Mutations in a minibinder against a probable molybdenum cofactor guanylyltransferase

A tyrosine on a β-strand, with basic residues to one side and acidic residues to the other, marks the site considered here on the probable molybdenum cofactor guanylyltransferase from Bacillus. The binder is a 78-residue minibinder. All structures and effects on binding are computed, and none has been tested by experiment.

Target sequence: MKEIHVILSGGLSRRFGEPKAFARWKGKPLYQWCKQALGDDVLILSRPGLTERFIELGEKAVLEDIEPYRGKGPLAGMYTAMERAEGECYIFSACDTPLVRQETISALKRQLTPADDAVVPVADGRAQPLVAVYHRRVKSVLHEQLQQNELKISSFLDRIRVKYIEADAVGAEPWEFINVNKKSDLEEIEPFFPG

Starting binder sequence: QPPAGTYLKEGGRERYFAKDNSGPITLEFDTRNDSPEFRRAYRRFQRLYRAFLRAYRQGRLTPRLRRRFFRAVDRLRQ

A model of the two together, with the target as the first chain:
Amino acid sequence: MKEIHVILSGGLSRRFGEPKAFARWKGKPLYQWCKQALGDDVLILSRPGLTERFIELGEKAVLEDIEPYRGKGPLAGMYTAMERAEGECYIFSACDTPLVRQETISALKRQLTPADDAVVPVADGRAQPLVAVYHRRVKSVLHEQLQQNELKISSFLDRIRVKYIEADAVGAEPWEFINVNKKSDLEEIEPFFPG
Amino acid sequence: QPPAGTYLKEGGRERYFAKDNSGPITLEFDTRNDSPEFRRAYRRFQRLYRAFLRAYRQGRLTPRLRRRFFRAVDRLRQ
């Protein structure tokens, strides 16, 4: 099965004074922590104007949202990945979840069966659809929602066959899914630094 | 069978997988009901499902927690 690993770089946060993907923690940009779970062969969905920064950091595969849906949130990034990179399943991680482990990603991939459209972990009662595995057949649903300007990821999930799995059932810790949106969140993740 | 802690959603049907000392448990619900009573019962079921899973994994599943969990299941089916 051909797997496409994708980082959704997210938006600019003024609280960091720079785009969140490039905010540094322990000497590395946040998005590079997400690469440790997904590996070096990764597709990056970048905001307009930031592609050059990823290239300067050595990234080989950087895309921006397809023009009709530019700036239409994570659904646009997901659709762009499926439109521009041919694969059978797509593994996403958002740059604001820097602690997700490679073992967790591997376990989620193993849960996808031919009958599943997606595997989505649930941590502390919250679904994590941007750290999840999707079969390529969901591309048409993403496209239809973008055409209808329905941008909620929850609406997208309601239209496909999702296998939800509690994080601890795949050996994942709740702290792996801590979102980093501001500088104080970096303090929250400090105890979980792997080095 | 999918691991305990898995649940599948498709077309207003949900199927939950769990385990106790007697073995695997599979539960299926029609969740298309949008009433406030149903939504409250559904949220309570989900909390008890997580507690049930955690207690079983830790070897701490009690008859009381098991009974509360299945009562929440029965409420969703009404």

In the starting model, the binder's first strand pairs with that target strand, with backbone hydrogen bonds from binder G5, Y7 and K9 to target E166, Y164 and V162, respectively. Binder E10 forms a salt bridge with target R161. From the binder's first helix, R50 lies against target G125 and E166, and R57 pairs with target D168. Each trial mutates the best design so far, called the reference.

Trial 1 changes A to L at position 18, in the binder's second strand. Predicted binding by the variant surpasses that of the starting design. Neither side chain makes lasting contact with the target. Elsewhere, binder Y49 comes to rest on target E166, and binder Y7 leaves target V122. The larger leucine may adjust the binder's own packing and so act indirectly. The variant becomes the reference.

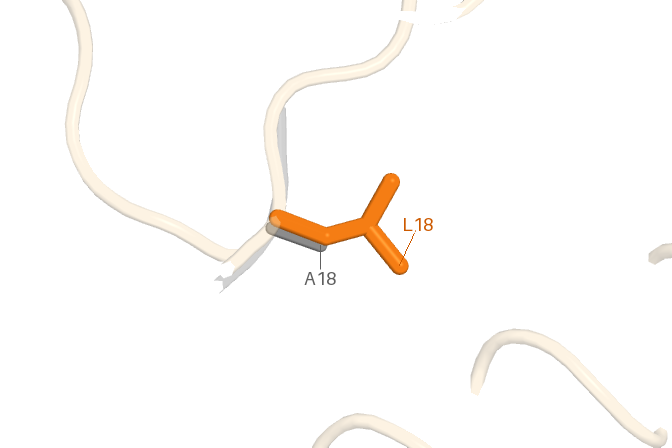
A to L at position 18, with the old side chain gray and the new one orange; target residues, blue in close-ups, are too distant to be drawn here. Each close-up shows one of several predicted models, with close polar atoms joined by dashes; a bond that most other predictions lack is treated as absent in the text.

Trial 2 combines L to V at position 8 and K to E at position 9, in the first strand, with R to I at position 50, in the first helix. Of the two designs, the better predicted binder is by far the reference, which is kept. There, L8 touches target K163, R50 touches target G125 and E166, and K9 lies against target Y164 while forming a salt bridge with D158. The variant cannot be placed reliably on the target. A glutamate at position 9 could repel D158, but its effect cannot be separated from the others.

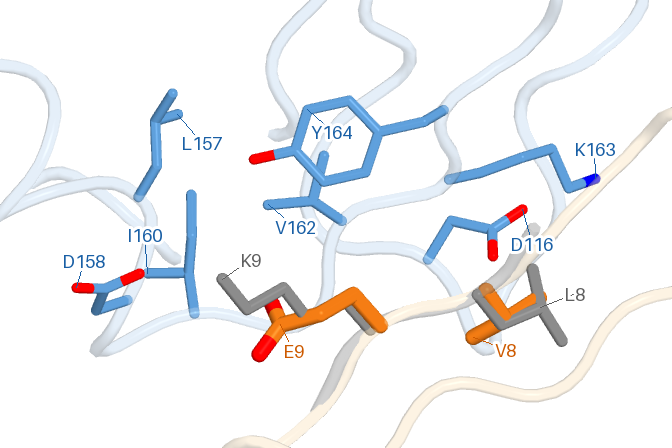
L to V at position 8 and K to E at position 9, overlaid on the reference pose near target D158, V162, K163 and Y164.

Trial 3 changes Q to M at position 46, in the first helix, and is flagged as probably indistinguishable from the reference in modelled binding. Neither residue engages the target steadily. The salt bridge from binder K9 to target D158 and the contact of binder Y49 with target E166 both disappear, which suggests that neither is essential. The reference stands.

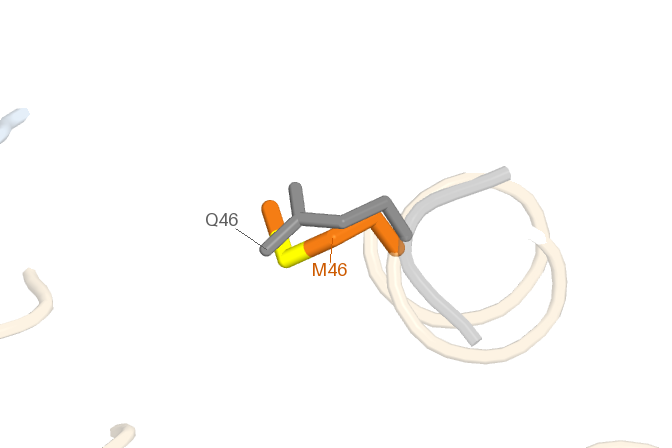
Q to M at position 46, with no target residue near enough to draw.

In trial 4, when R to P at position 50 is introduced, predicted binding is weakened. Proline does not maintain the arginine's contacts with target G125 and E166. Binder Y7 regains target V122, while binder K9 loses its salt bridge to D158. Proline lacks both the reach and the charge of arginine and tends to distort helices, so any of these could account for the decline. The mutation is dropped.

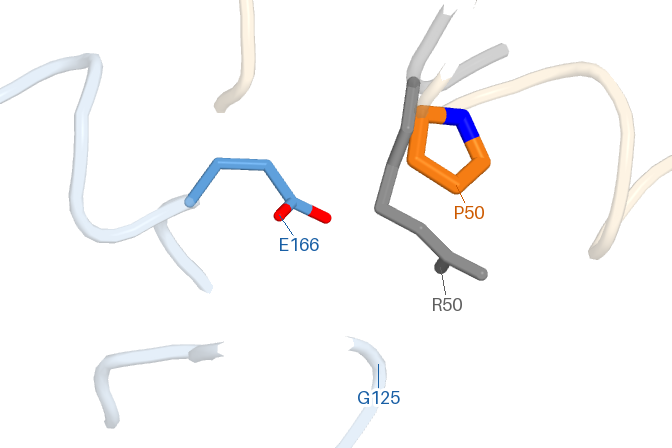
R to P at position 50, with target G125 and E166.

Trial 5 makes two first-strand mutations, T to L at position 6 and Y to L at position 7. It would seem that they leave predicted affinity far lower, and neither is kept. In the reference, T6 rests on target K163, and Y7 lies against target Y164 while bonding to its backbone. No dependable complex emerges for the variant. Threonine and tyrosine both favor strands, so the loss may reflect poorer strand pairing, removal of the aromatic ring, or both.

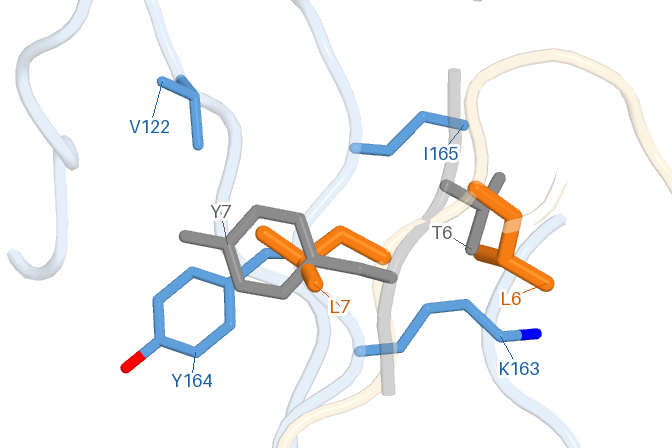
T to L at position 6 and Y to L at position 7, overlaid on the reference pose near target V122, K163, Y164 and I165.

Trial 6 changes L to I at position 8, K to Q at position 19 and R to Q at position 77. Once these are made, the binder is expected to grip the target more tightly than the reference does. I8 keeps the leucine's contact with target K163 and adds R161. Positions 19 and 77, in the second strand and second helix, have no stable target contact before or after. Isoleucine is β-branched, which suits a strand, and can lie along the aliphatic stems of arginine and lysine. It is a plausible contributor, although this trial does not isolate it. All three mutations are carried forward.

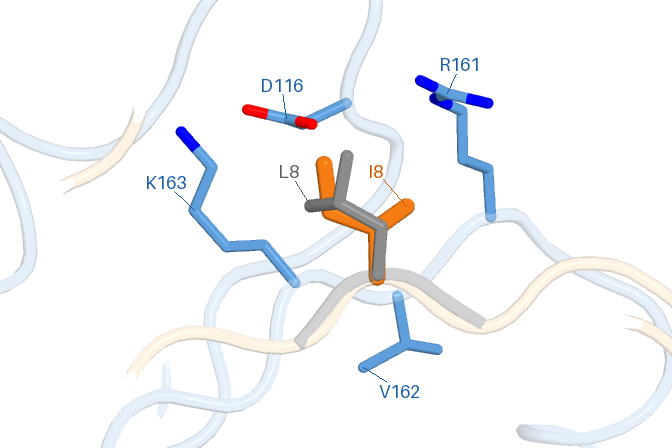
L to I at position 8, with target D116, R161, V162 and K163.

Trial 7 changes I to Y at position 8. Computed binding by the variant resembles that of the reference. The tyrosine retains target R161 and K163, reaches V162 and hydrogen bonds to D116, while binder Y7 gains target V122. However, binder K9 loses its backbone bond to V162 and its salt bridge to D158, and binder E10 no longer packs against R161. The gains appear to be offset by looser contacts further along the strand. I8 stays.

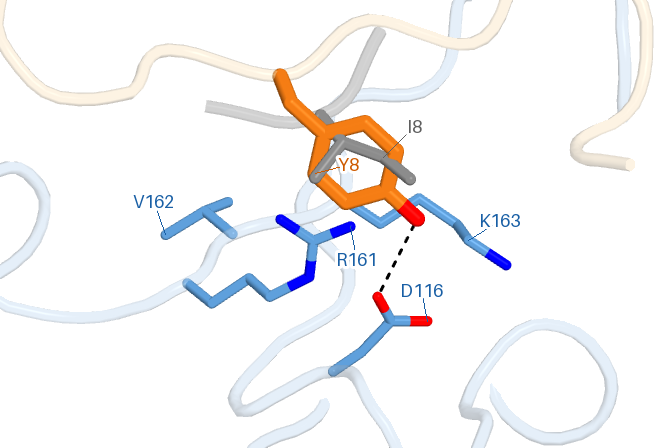
I to Y at position 8, with target D116, R161, V162 and K163.

Trial 8 changes Y to Q at position 7. Between reference and variant, the better predicted binder is the reference, by a wide margin. Y7 meets target Y164 through both packing and a backbone hydrogen bond, whereas the variant finds no well-defined position on the target. Glutamine could form the same backbone bond, so the aromatic side chain is probably what matters, a reading consistent with the leucine variant in trial 5. Y7 is retained.

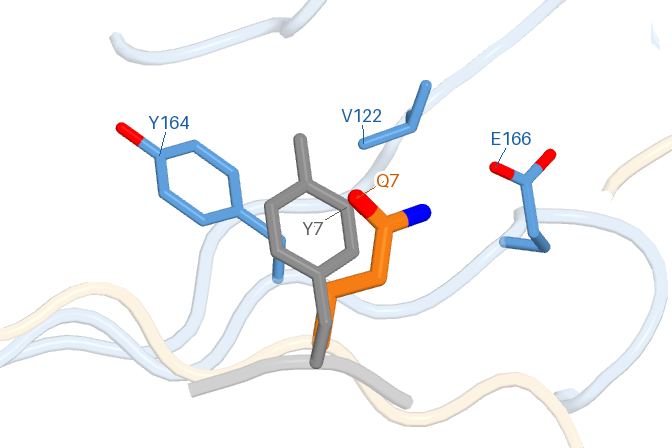
Y to Q at position 7, overlaid on the reference pose near target V122, Y164 and E166.

Trial 9 pairs F to Y at position 17, in the second strand, with Q to M at position 46, and is flagged as probably tighter than the reference in modelled binding. Neither position contacts the target consistently in either design. Target E166 nevertheless gains a hydrogen bond from binder Y7 and a salt bridge from binder R50, while binder K9 loses target D158 and binder R57 loses target A169. Better engagement of E166 may explain the gain. M46 alone is neutral in trial 3, which points toward Y17 or the combination, but Y17 is not tested alone. Both mutations enter the reference.

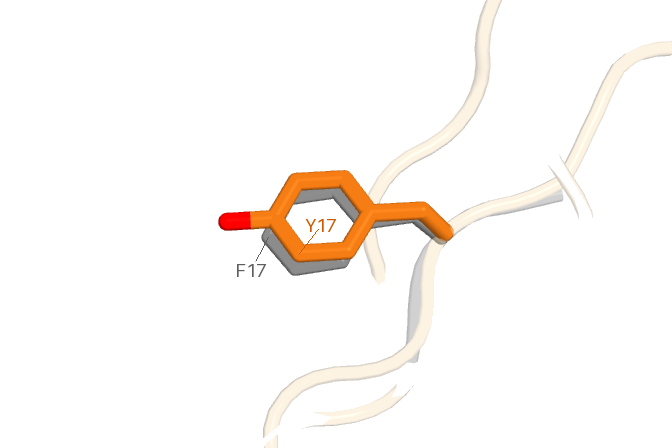
F to Y at position 17, with no target residue near enough to draw.

In trial 10, when I to L at position 8 and E to Q at position 10 are introduced into the first strand, predicted binding is greatly weakened. L8 still touches target K163 but no longer reaches R161. Q10 remains against R161, with a hydrogen bond in place of the glutamate's salt bridge. Both mutations thus alter contacts with the same target arginine, and this trial alone cannot apportion the loss. Neither is adopted.

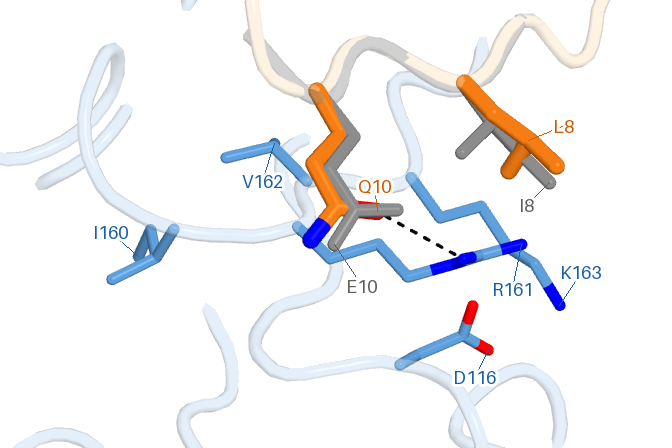
I to L at position 8 and E to Q at position 10, with target D116, I160, R161, V162 and K163.

Trial 11 makes E to Q at position 10 alone, which would seem to leave predicted affinity where it was. The salt bridge to target R161 again becomes a hydrogen bond, with packing preserved, so a neutral polar partner appears sufficient. Since this variant differs from the previous one only at position 8, the large loss there can be traced to leucine replacing isoleucine, at least alongside Q10. The reference keeps E10.

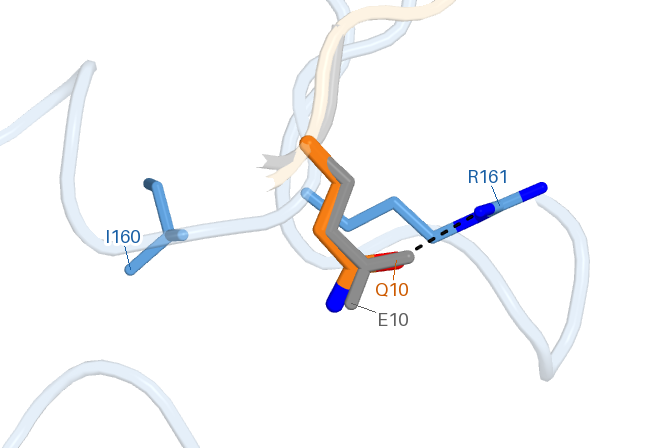
E to Q at position 10, with target I160 and R161.

Trial 12 changes G to K at position 5, I to W at position 8 and R to Y at position 50. With these made, the binder is expected to hold the target far more loosely than the reference does. In the reference, G5 bonds to the backbone of target E166, R50 pairs with its carboxylate, and I8 spans target R161 and K163. The variant's placement is too uncertain to assign contacts. Crowding along the strand and loss of the salt bridge are both possible causes. The variant is discarded.

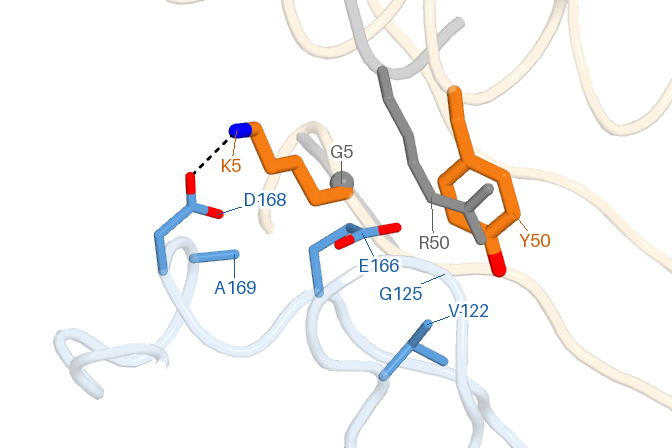
G to K at position 5 and R to Y at position 50, with target V122, G125, E166, D168 and A169.

Trial 13 changes A to G at position 4 in a loop, R to S at position 15 in the second strand, and L to Q at position 53 in the first helix. Predicted binding by the variant trails far behind that of the reference, which stands. A4 and L53 only graze target A169 and E166, respectively, and R15 sits near the like-charged target R161. The variant yields no trustworthy complex. These contacts do not explain the result, since removing R15 should, if anything, ease repulsion.

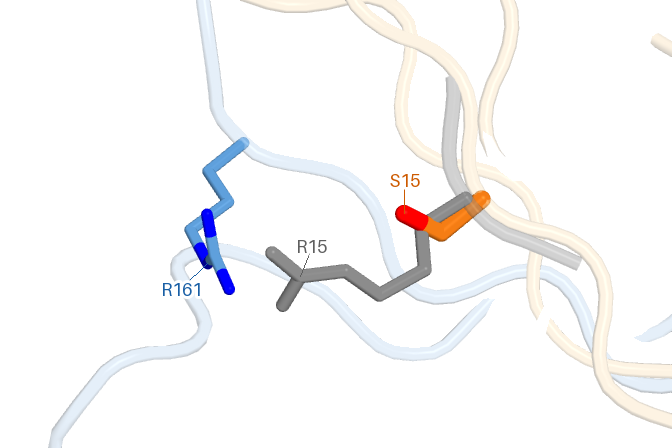
R to S at position 15, overlaid on the reference pose near target R161.

Trial 14 combines A to G at position 4, R to V at position 50 and L to M at position 53. Of the two designs, the reference is predicted to be much the better binder and is retained. G4 brushes target A169 as alanine does, while M53 gives up the leucine's marginal contact with target E166. V50 still touches E166 but cannot form the salt bridge, and the hydrogen bond from binder Y7 to E166 also disappears. Depriving this carboxylate of polar partners is a likely cost, although no mutation is isolated.

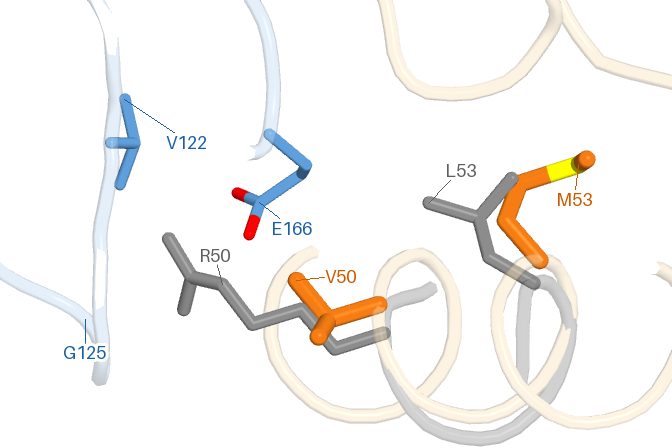
R to V at position 50 and L to M at position 53, with target V122, G125 and E166.

Trial 15 changes G to I at position 5 and R to V at position 57. The pair appears to leave computed affinity far lower and is not kept. In the reference, G5 pairs with the backbone of target E166 and R57 forms a salt bridge with target D168. The variant has no reliable binding arrangement. Valine cannot replace that charge, and isoleucine may crowd the strand, as lysine may in trial 12, but either mutation could be responsible.

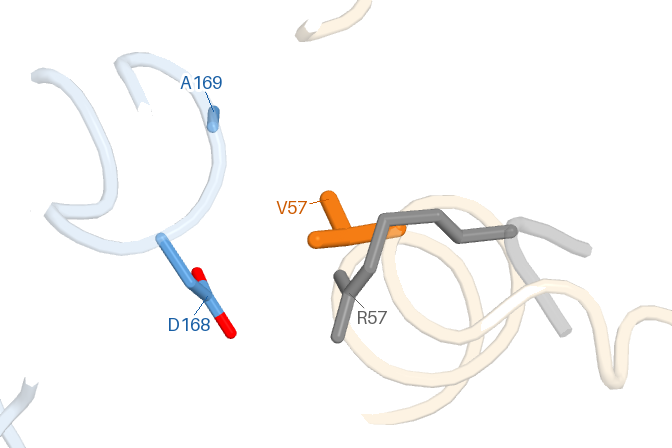
R to V at position 57, overlaid on the reference pose near target D168 and A169.

The best design overall is that of trial 9, which is predicted to bind far better than the starting design. It carries the new residues I8, Y17, L18, Q19, M46 and Q77, of which only I8 contacts the target steadily.

Final binder sequence: QPPAGTYIKEGGRERYYLQDNSGPITLEFDTRNDSPEFRRAYRRFMRLYRAFLRAYRQGRLTPRLRRRFFRAVDRLQQ

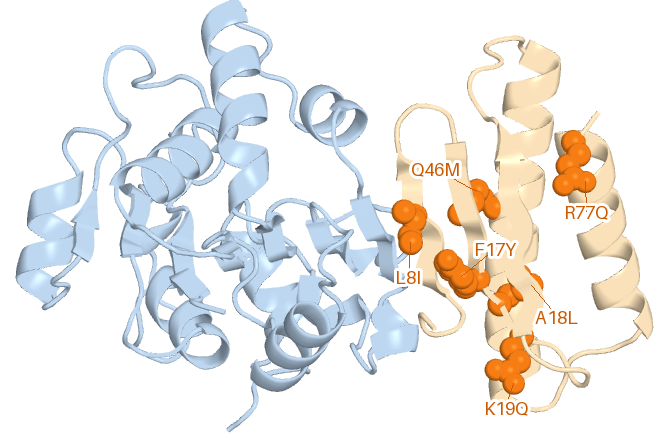
The final complex, with the target pale blue, the binder pale orange and side chains that differ from the start shown as orange spheres.

Against this target, the predictions favor a binder strand that pairs through positions 5, 7 and 9 with target E166, Y164 and V162. They favor tyrosine at position 7, against target Y164 and E166, and a side chain at position 8 that reaches both target R161 and K163, as isoleucine and tyrosine do. Position 10 accepts glutamate or glutamine opposite R161. Arginines at positions 50 and 57 complement target E166 and D168, although the evidence for R57, like that for G5, T6 and K9, comes only from combined mutations. The predictions disfavor losing the ring at position 7, returning to leucine at position 8 and placing proline at position 50. Less certainly, they disfavor bulk at position 5, an acid at position 9 and uncharged replacements for either arginine. Mutations outside the interface can also improve predicted binding, apparently by adjusting how the contact residues meet the target.